Mutating a nanobody against a cupin barrel protein

The target was the Cupin 2 conserved barrel domain-containing protein, possibly just one domain of it: MLIKKDKAKIVDKGAKKIRKYTSPGRKLEINHMILNGRTPEREGTFLCETKVHFMVFVIKGNGKMYVGDEIFEVSEGDCVDVPAGTKFAAEGYDFEYITAESPAWYSEQATIVDKDGNIVEK

The starting nanobody, numbered sequentially along its chain, was: QVQLVETGGGLVQPGGSLRLSCTASGFTSDNYDMTWYRQAPGKQRELVAVIVVINGYTNYTDSVRGRFTISRDNTKNMVYLQMNSLKPEDTAVYYCNVDGSESWGQGTQVTVSS

This is the structural model for those sequences.
Amino acid sequence: MLIKKDKAKIVDKGAKKIRKYTSPGRKLEINHMILNGRTPEREGTFLCETKVHFMVFVIKGNGKMYVGDEIFEVSEGDCVDVPAGTKFAAEGYDFEYITAESPAWYSEQATIVDKDGNIVEK
Amino acid sequence: QVQLVETGGGLVQPGGSLRLSCTASGFTSDNYDMTWYRQAPGKQRELVAVIVVINGYTNYTDSVRGRFTISRDNTKNMVYLQMNSLKPEDTAVYYCNVDGSESWGQGTQVTVSS
């Protein structure tokens, strides 16, 4: 099945703008991300996708990625693997990347944690 | 299952106002982001306005900025779109949606014509 660009769902999170391509049955999802700032926006917080494993492929610009306890400086062509349950944050300006997610993202599994892994909201 | 119900649409003259409402049910968290989309005949569904709960961020597509206001009533789990100074090009079916859901409501028709 073809999913044309203009059929993809557009999601705006503020610093992060997303074009989502969700496979039927929600087993896989590809997102085009444009980042201008930090995700999550609040300093000292991290996304923790408790059920969604994702990889990040950088397509434009440079950024930092906080993966678990490591900090990677990434640029075009780099790929980062983020298993489910790993805390994650990213920052950059005019920074674009593709995510591949399995399964497709859903809000019930997502949490926001602090540097020690404690849930700070949900 | 997330269920979305849009109400408040109707027929209005140019320059008029409407207030759309979105009720979301089927989940236990009130920490979700709500987006209003619209789809005119023969066009793709487009983002109109967004409200992000965690940081209070709102944004609008350029063609509605200054005329439309998105807001949320957490006590009722409702999101509103106040549409002022309506123009014929605002004619569309309006949908609300949450990130992470493939469920769409039936939408509410807004028609702006003289």

All structures and outcomes here were predictions, with no measured affinities behind them.

We began with S29A and G100L. In the binder's CDR1, S29 grazed target K122, while G100 in CDR3 made a backbone hydrogen bond to target R26. Predicted affinity fell sharply, and no reliable pose emerged. Leucine may have crowded a spot where glycine let the backbone approach closely. The starting design remained our template, the best so far.

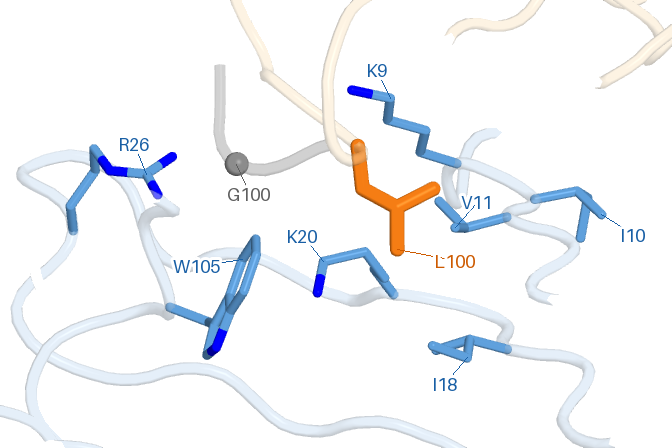
G100L is overlaid on the template's pose near target K9, R26 and W105, with the old side chain gray, the new one orange and target residues blue. Throughout, dashed lines are the polar contacts of just the one model drawn; the text goes by what most predictions agree on, which may be fewer bonds.

The next step paired S29F with G100R, at the same positions beside target K122 and R26. This variant greatly underperformed in silico and could not be placed with confidence. Arginine would have brought bulk and positive charge to an already basic patch, though the phenylalanine could also have contributed.

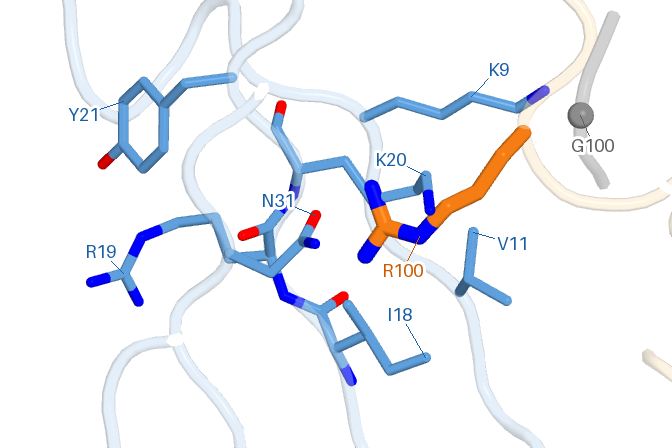
G100R is overlaid on the template's pose near target K9, V11 and K20.

Then came Y32F and E102D. Y32 in CDR1 had no consistent target contact, whereas E102 in CDR3 lay against target T22 and R26 and formed a salt bridge with the latter. The predicted effect was positive, and the pair entered the template. F32 likewise had no consistent partner, and D102 lost T22 but kept both interactions with R26. A shorter acid might have held that bridge with less flexibility, but the contacts could not assign the gain to either mutation.

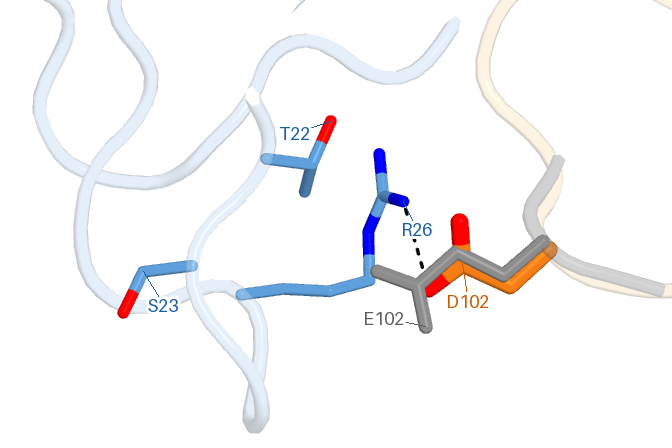
E102D is shown with target T22, S23 and R26.

G100I and S101E changed adjacent CDR3 residues whose backbones hydrogen-bonded to target R26 and K9, respectively. The combination was predicted to be strongly deleterious, leaving the pose unresolved. Backbone bonds depend on loop shape, which a branched isoleucine or a longer glutamate could have disturbed.

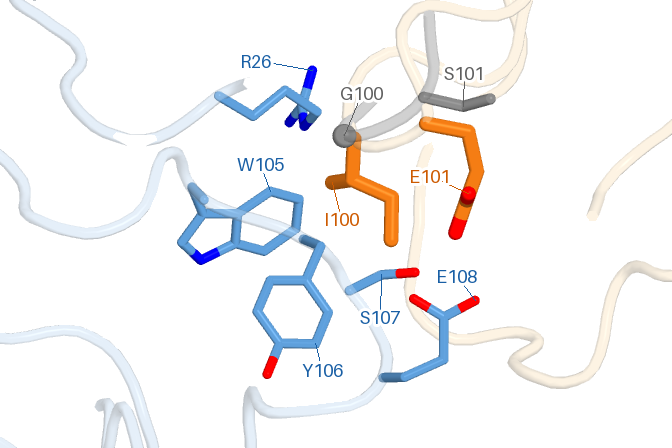
G100I and S101E are overlaid on the template's pose near target R26, W105 and E108.

We turned to N31F and Y57E. N31 in CDR1 only brushed target K122, but Y57 in CDR2 hydrogen-bonded to target D12 and K17 and rested against D12, K13 and G14. Predicted affinity dropped steeply, with no dependable model of the complex. Losing the tyrosine plausibly cost both packing and hydrogen bonding, and glutamate would have put a negative charge beside D12.

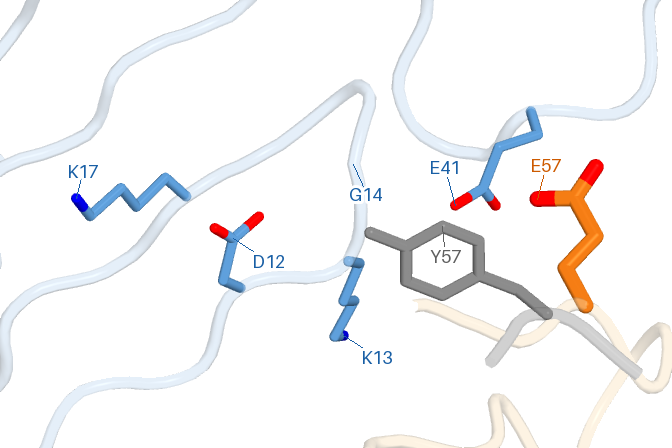
Y57E is shown with target D12, K13, G14 and K17.

T28R and Y57F followed. T28 in CDR1 lightly touched target E108, and phenylalanine kept Y57's ring while removing the hydroxyl available to target D12 and K17. The predicted effect was strongly negative, and the binder's position became uncertain. This suggested that a ring alone was insufficient, although T28R could have shared the blame.

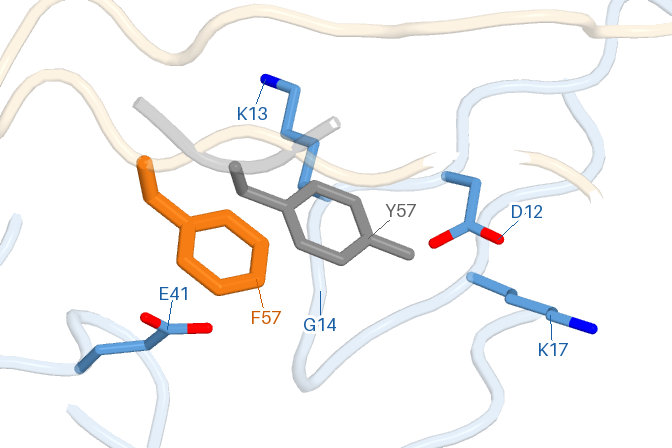
Y57F is shown with target D12, K13, G14 and K17.

Next, S29D altered a residue that now lacked a regular partner, and S101R replaced the serine whose backbone bonded to target K9. The pair underperformed badly in silico, without a trustworthy pose. Long side chains of both charges had now accompanied losses at 101, so size seemed a likelier problem than charge alone.

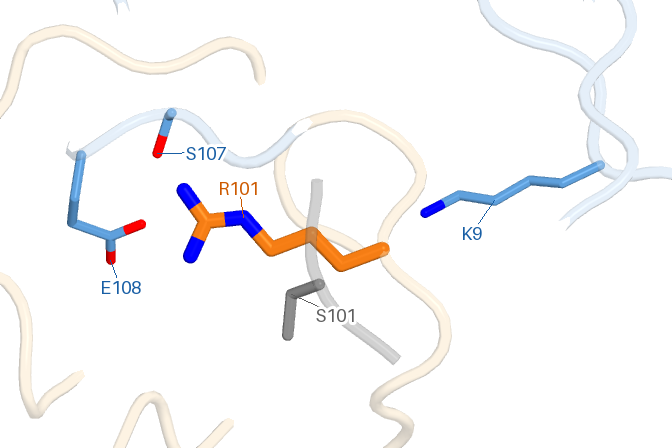
S101R is overlaid on the template's pose near target K9, S107 and E108.

Within CDR2, N55Y and N59D replaced asparagines that hydrogen-bonded to target E41 and D12, respectively. Predicted affinity fell a long way, and no clear binding mode remained. An amide can donate a hydrogen bond to a carboxylate, which aspartate normally cannot, and the tyrosine may have been too large to serve E41.

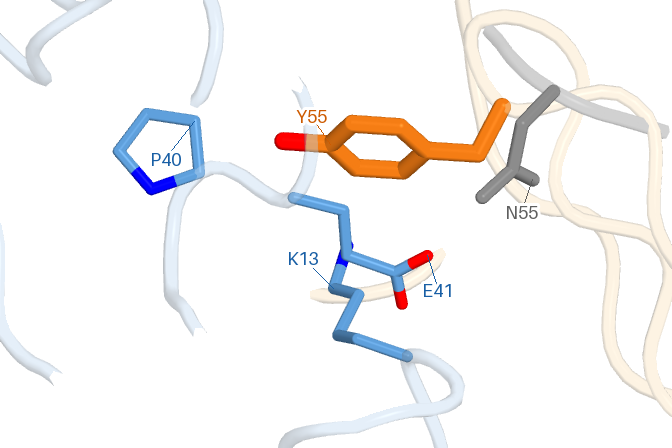
N55Y is overlaid on the template's pose near target K13, P40 and E41.

The following step combined V52E with G100Y. V52 in CDR2 leaned on target K13, and G100 supplied the backbone bond to R26. These mutations were predicted to be highly deleterious, and the pose was unreliable. Glutamate beside lysine might sound attractive, but it could have sacrificed nonpolar packing, while tyrosine was another bulky replacement for the glycine.

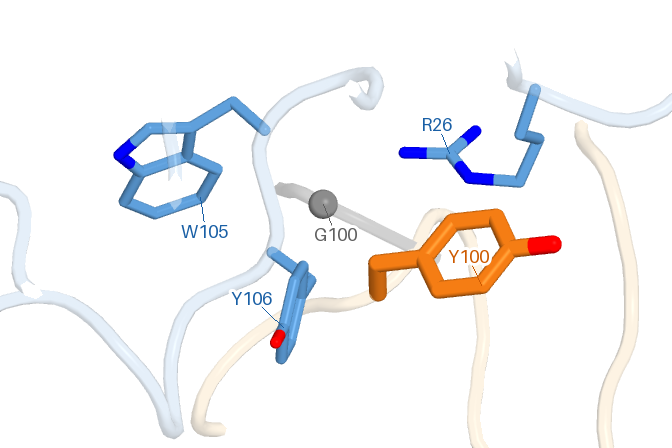
G100Y is shown with target R26, W105 and Y106.

V52Y and N59H again changed the valine against target K13, along with the asparagine bonded to target D12. The variant fell far below the template in silico and gave no convincing pose. Perhaps this stretch needed a compact side chain at 52 and an amide's particular geometry at 59.

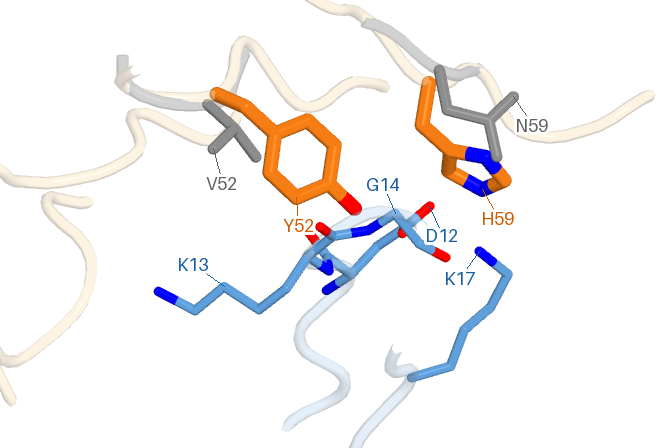
V52Y and N59H are overlaid on the template's pose near target D12, K13, G14 and K17.

Back in CDR3, we tried N97R and D102N. N97 hydrogen-bonded to target K9, and D102 formed the salt bridge with R26. A large negative effect was predicted, with no settled pose. Both mutations made the loop more positive opposite basic residues, probably adding repulsion at one site and removing attraction at the other.

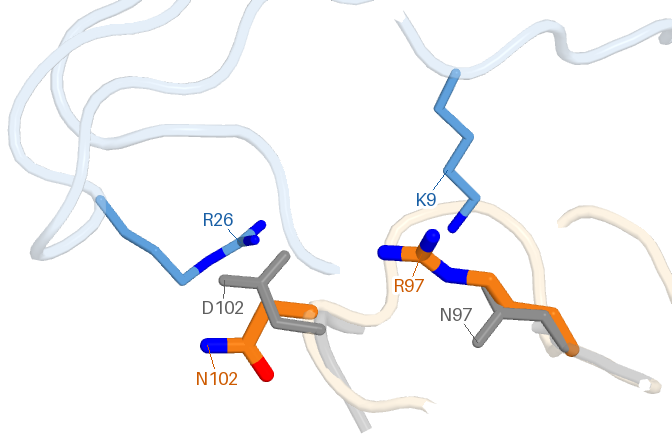
N97R and D102N are overlaid on the template's pose near target K9 and R26.

N31D and D102G added an acid at the faint contact with target K122 and removed the one paired with R26. Predicted affinity declined heavily, and the complex could not be modelled reliably. The new charge apparently could not compensate for the lost bridge, or was itself unhelpful.

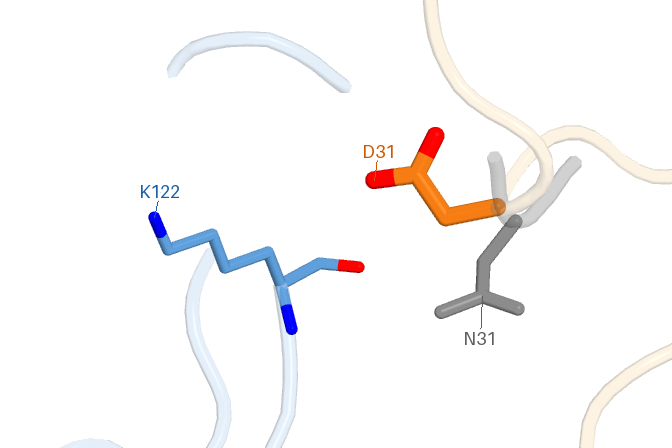
N31D is overlaid on the template's pose near target K122.

We then tested D33Y and Y57I. D33 in CDR1 formed a salt bridge with target K13, and Y57 covered target D12 through G14. This pair substantially underperformed in silico, leaving its placement in doubt. Tyrosine lacked the aspartate's charge and isoleucine lacked the ring and hydroxyl, so the hold around K13 probably weakened from two sides.

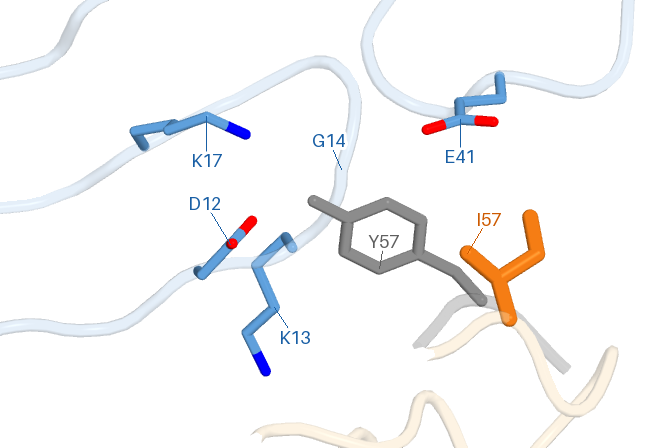
Y57I is overlaid on the template's pose near target D12, K13, G14 and K17.

M34F and I54H came next. M34 in CDR1 had no lasting target contact, and I54 in CDR2 sat against target E121. Predicted affinity rose, and both mutations were carried forward. F34 still had no regular partner, and H54 only skimmed E121, so the contacts did not explain the gain. Histidine may have suited an acidic neighbor, or phenylalanine may have steadied the nanobody's interior.

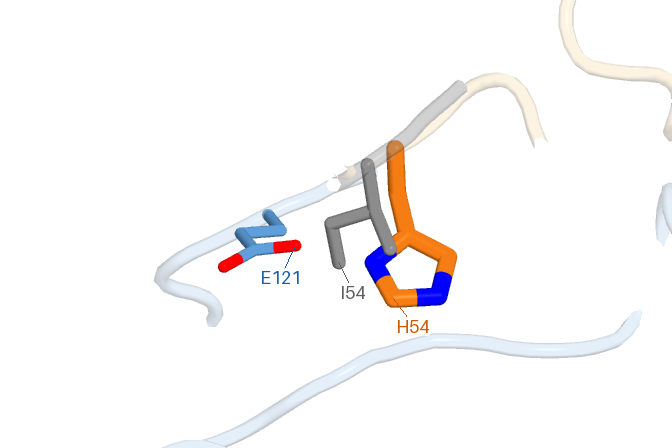
I54H is shown with target E121.

Y57G and V98G each removed a side chain. In this template, Y57 still bonded to target D12 and covered D12 through G14, while V98 in CDR3 made a backbone hydrogen bond to target K9. The predicted effect was severely negative, with no credible pose. Glycine would have erased the tyrosine's packing and may have loosened CDR3.

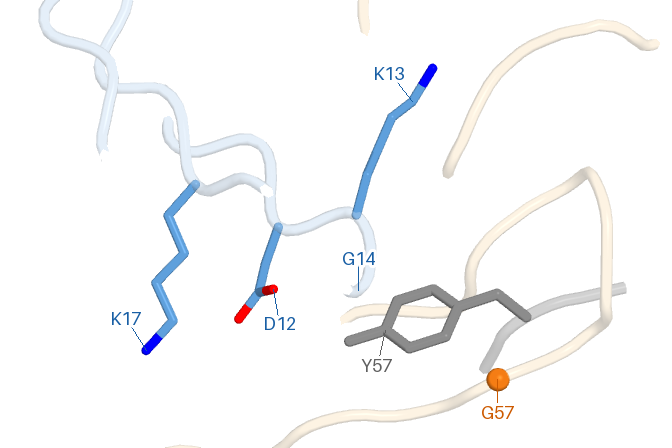
Y57G is shown with target D12, K13, G14 and K17.

S29Q and D102S changed a serine now grazing target E108 and the aspartate bridging to R26. Predicted affinity fell markedly, and the pose was again uncertain. Every neutral replacement at 102 had accompanied a loss, pointing to its charge, although the same was true of every replacement of S29.

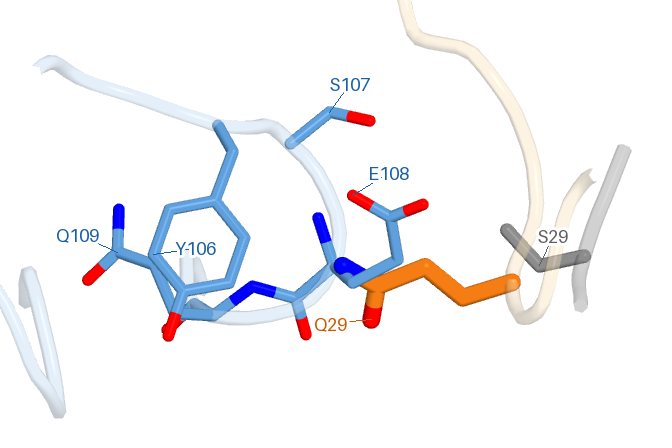
S29Q is overlaid on the template's pose near target Y106, S107 and E108.

The best design overall carried Y32F, M34F, I54H and E102D: QVQLVETGGGLVQPGGSLRLSCTASGFTSDNFDFTWYRQAPGKQRELVAVIVVHNGYTNYTDSVRGRFTISRDNTKNMVYLQMNSLKPEDTAVYYCNVDGSDSWGQGTQVTVSS

It far outperformed the start in silico, with a moderately confident interface in which F32 now rested against target S107 and E108.

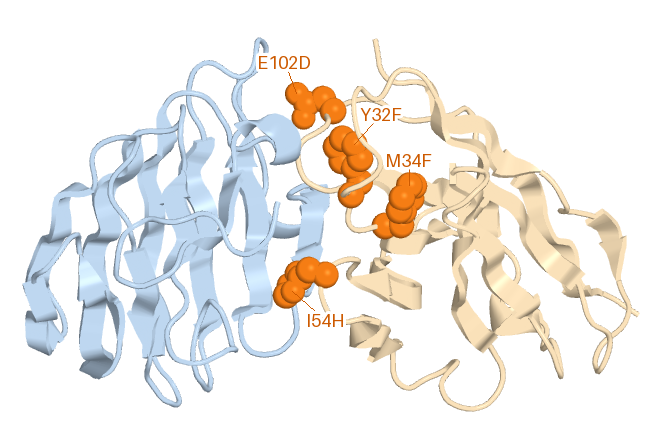
The final complex is shown with the target pale blue, the binder pale orange and the mutated side chains as orange spheres.

So what did this target want? The predictions favored binder acids facing its basic residues: D33 at K13, D99 at K13 and K20, and D102 at R26. They favored keeping the binder's Y57 and N59 for hydrogen bonds to target D12, compact V52 against K13, and N97 with the V98, G100 and S101 backbones along K9 and R26. Untested framework residues Y37, L47 and W104 added packing at target K9 and I10.

The modelled gains came with phenylalanines at binder positions 32 and 34, histidine at 54 and the shorter acid at 102. Since mutations always came in pairs, each single-position lesson remained an inference. With that caution, the predictions argued against adding bulk at 100 or 101, replacing Y57, or neutralizing the acids that met the target's positive charges.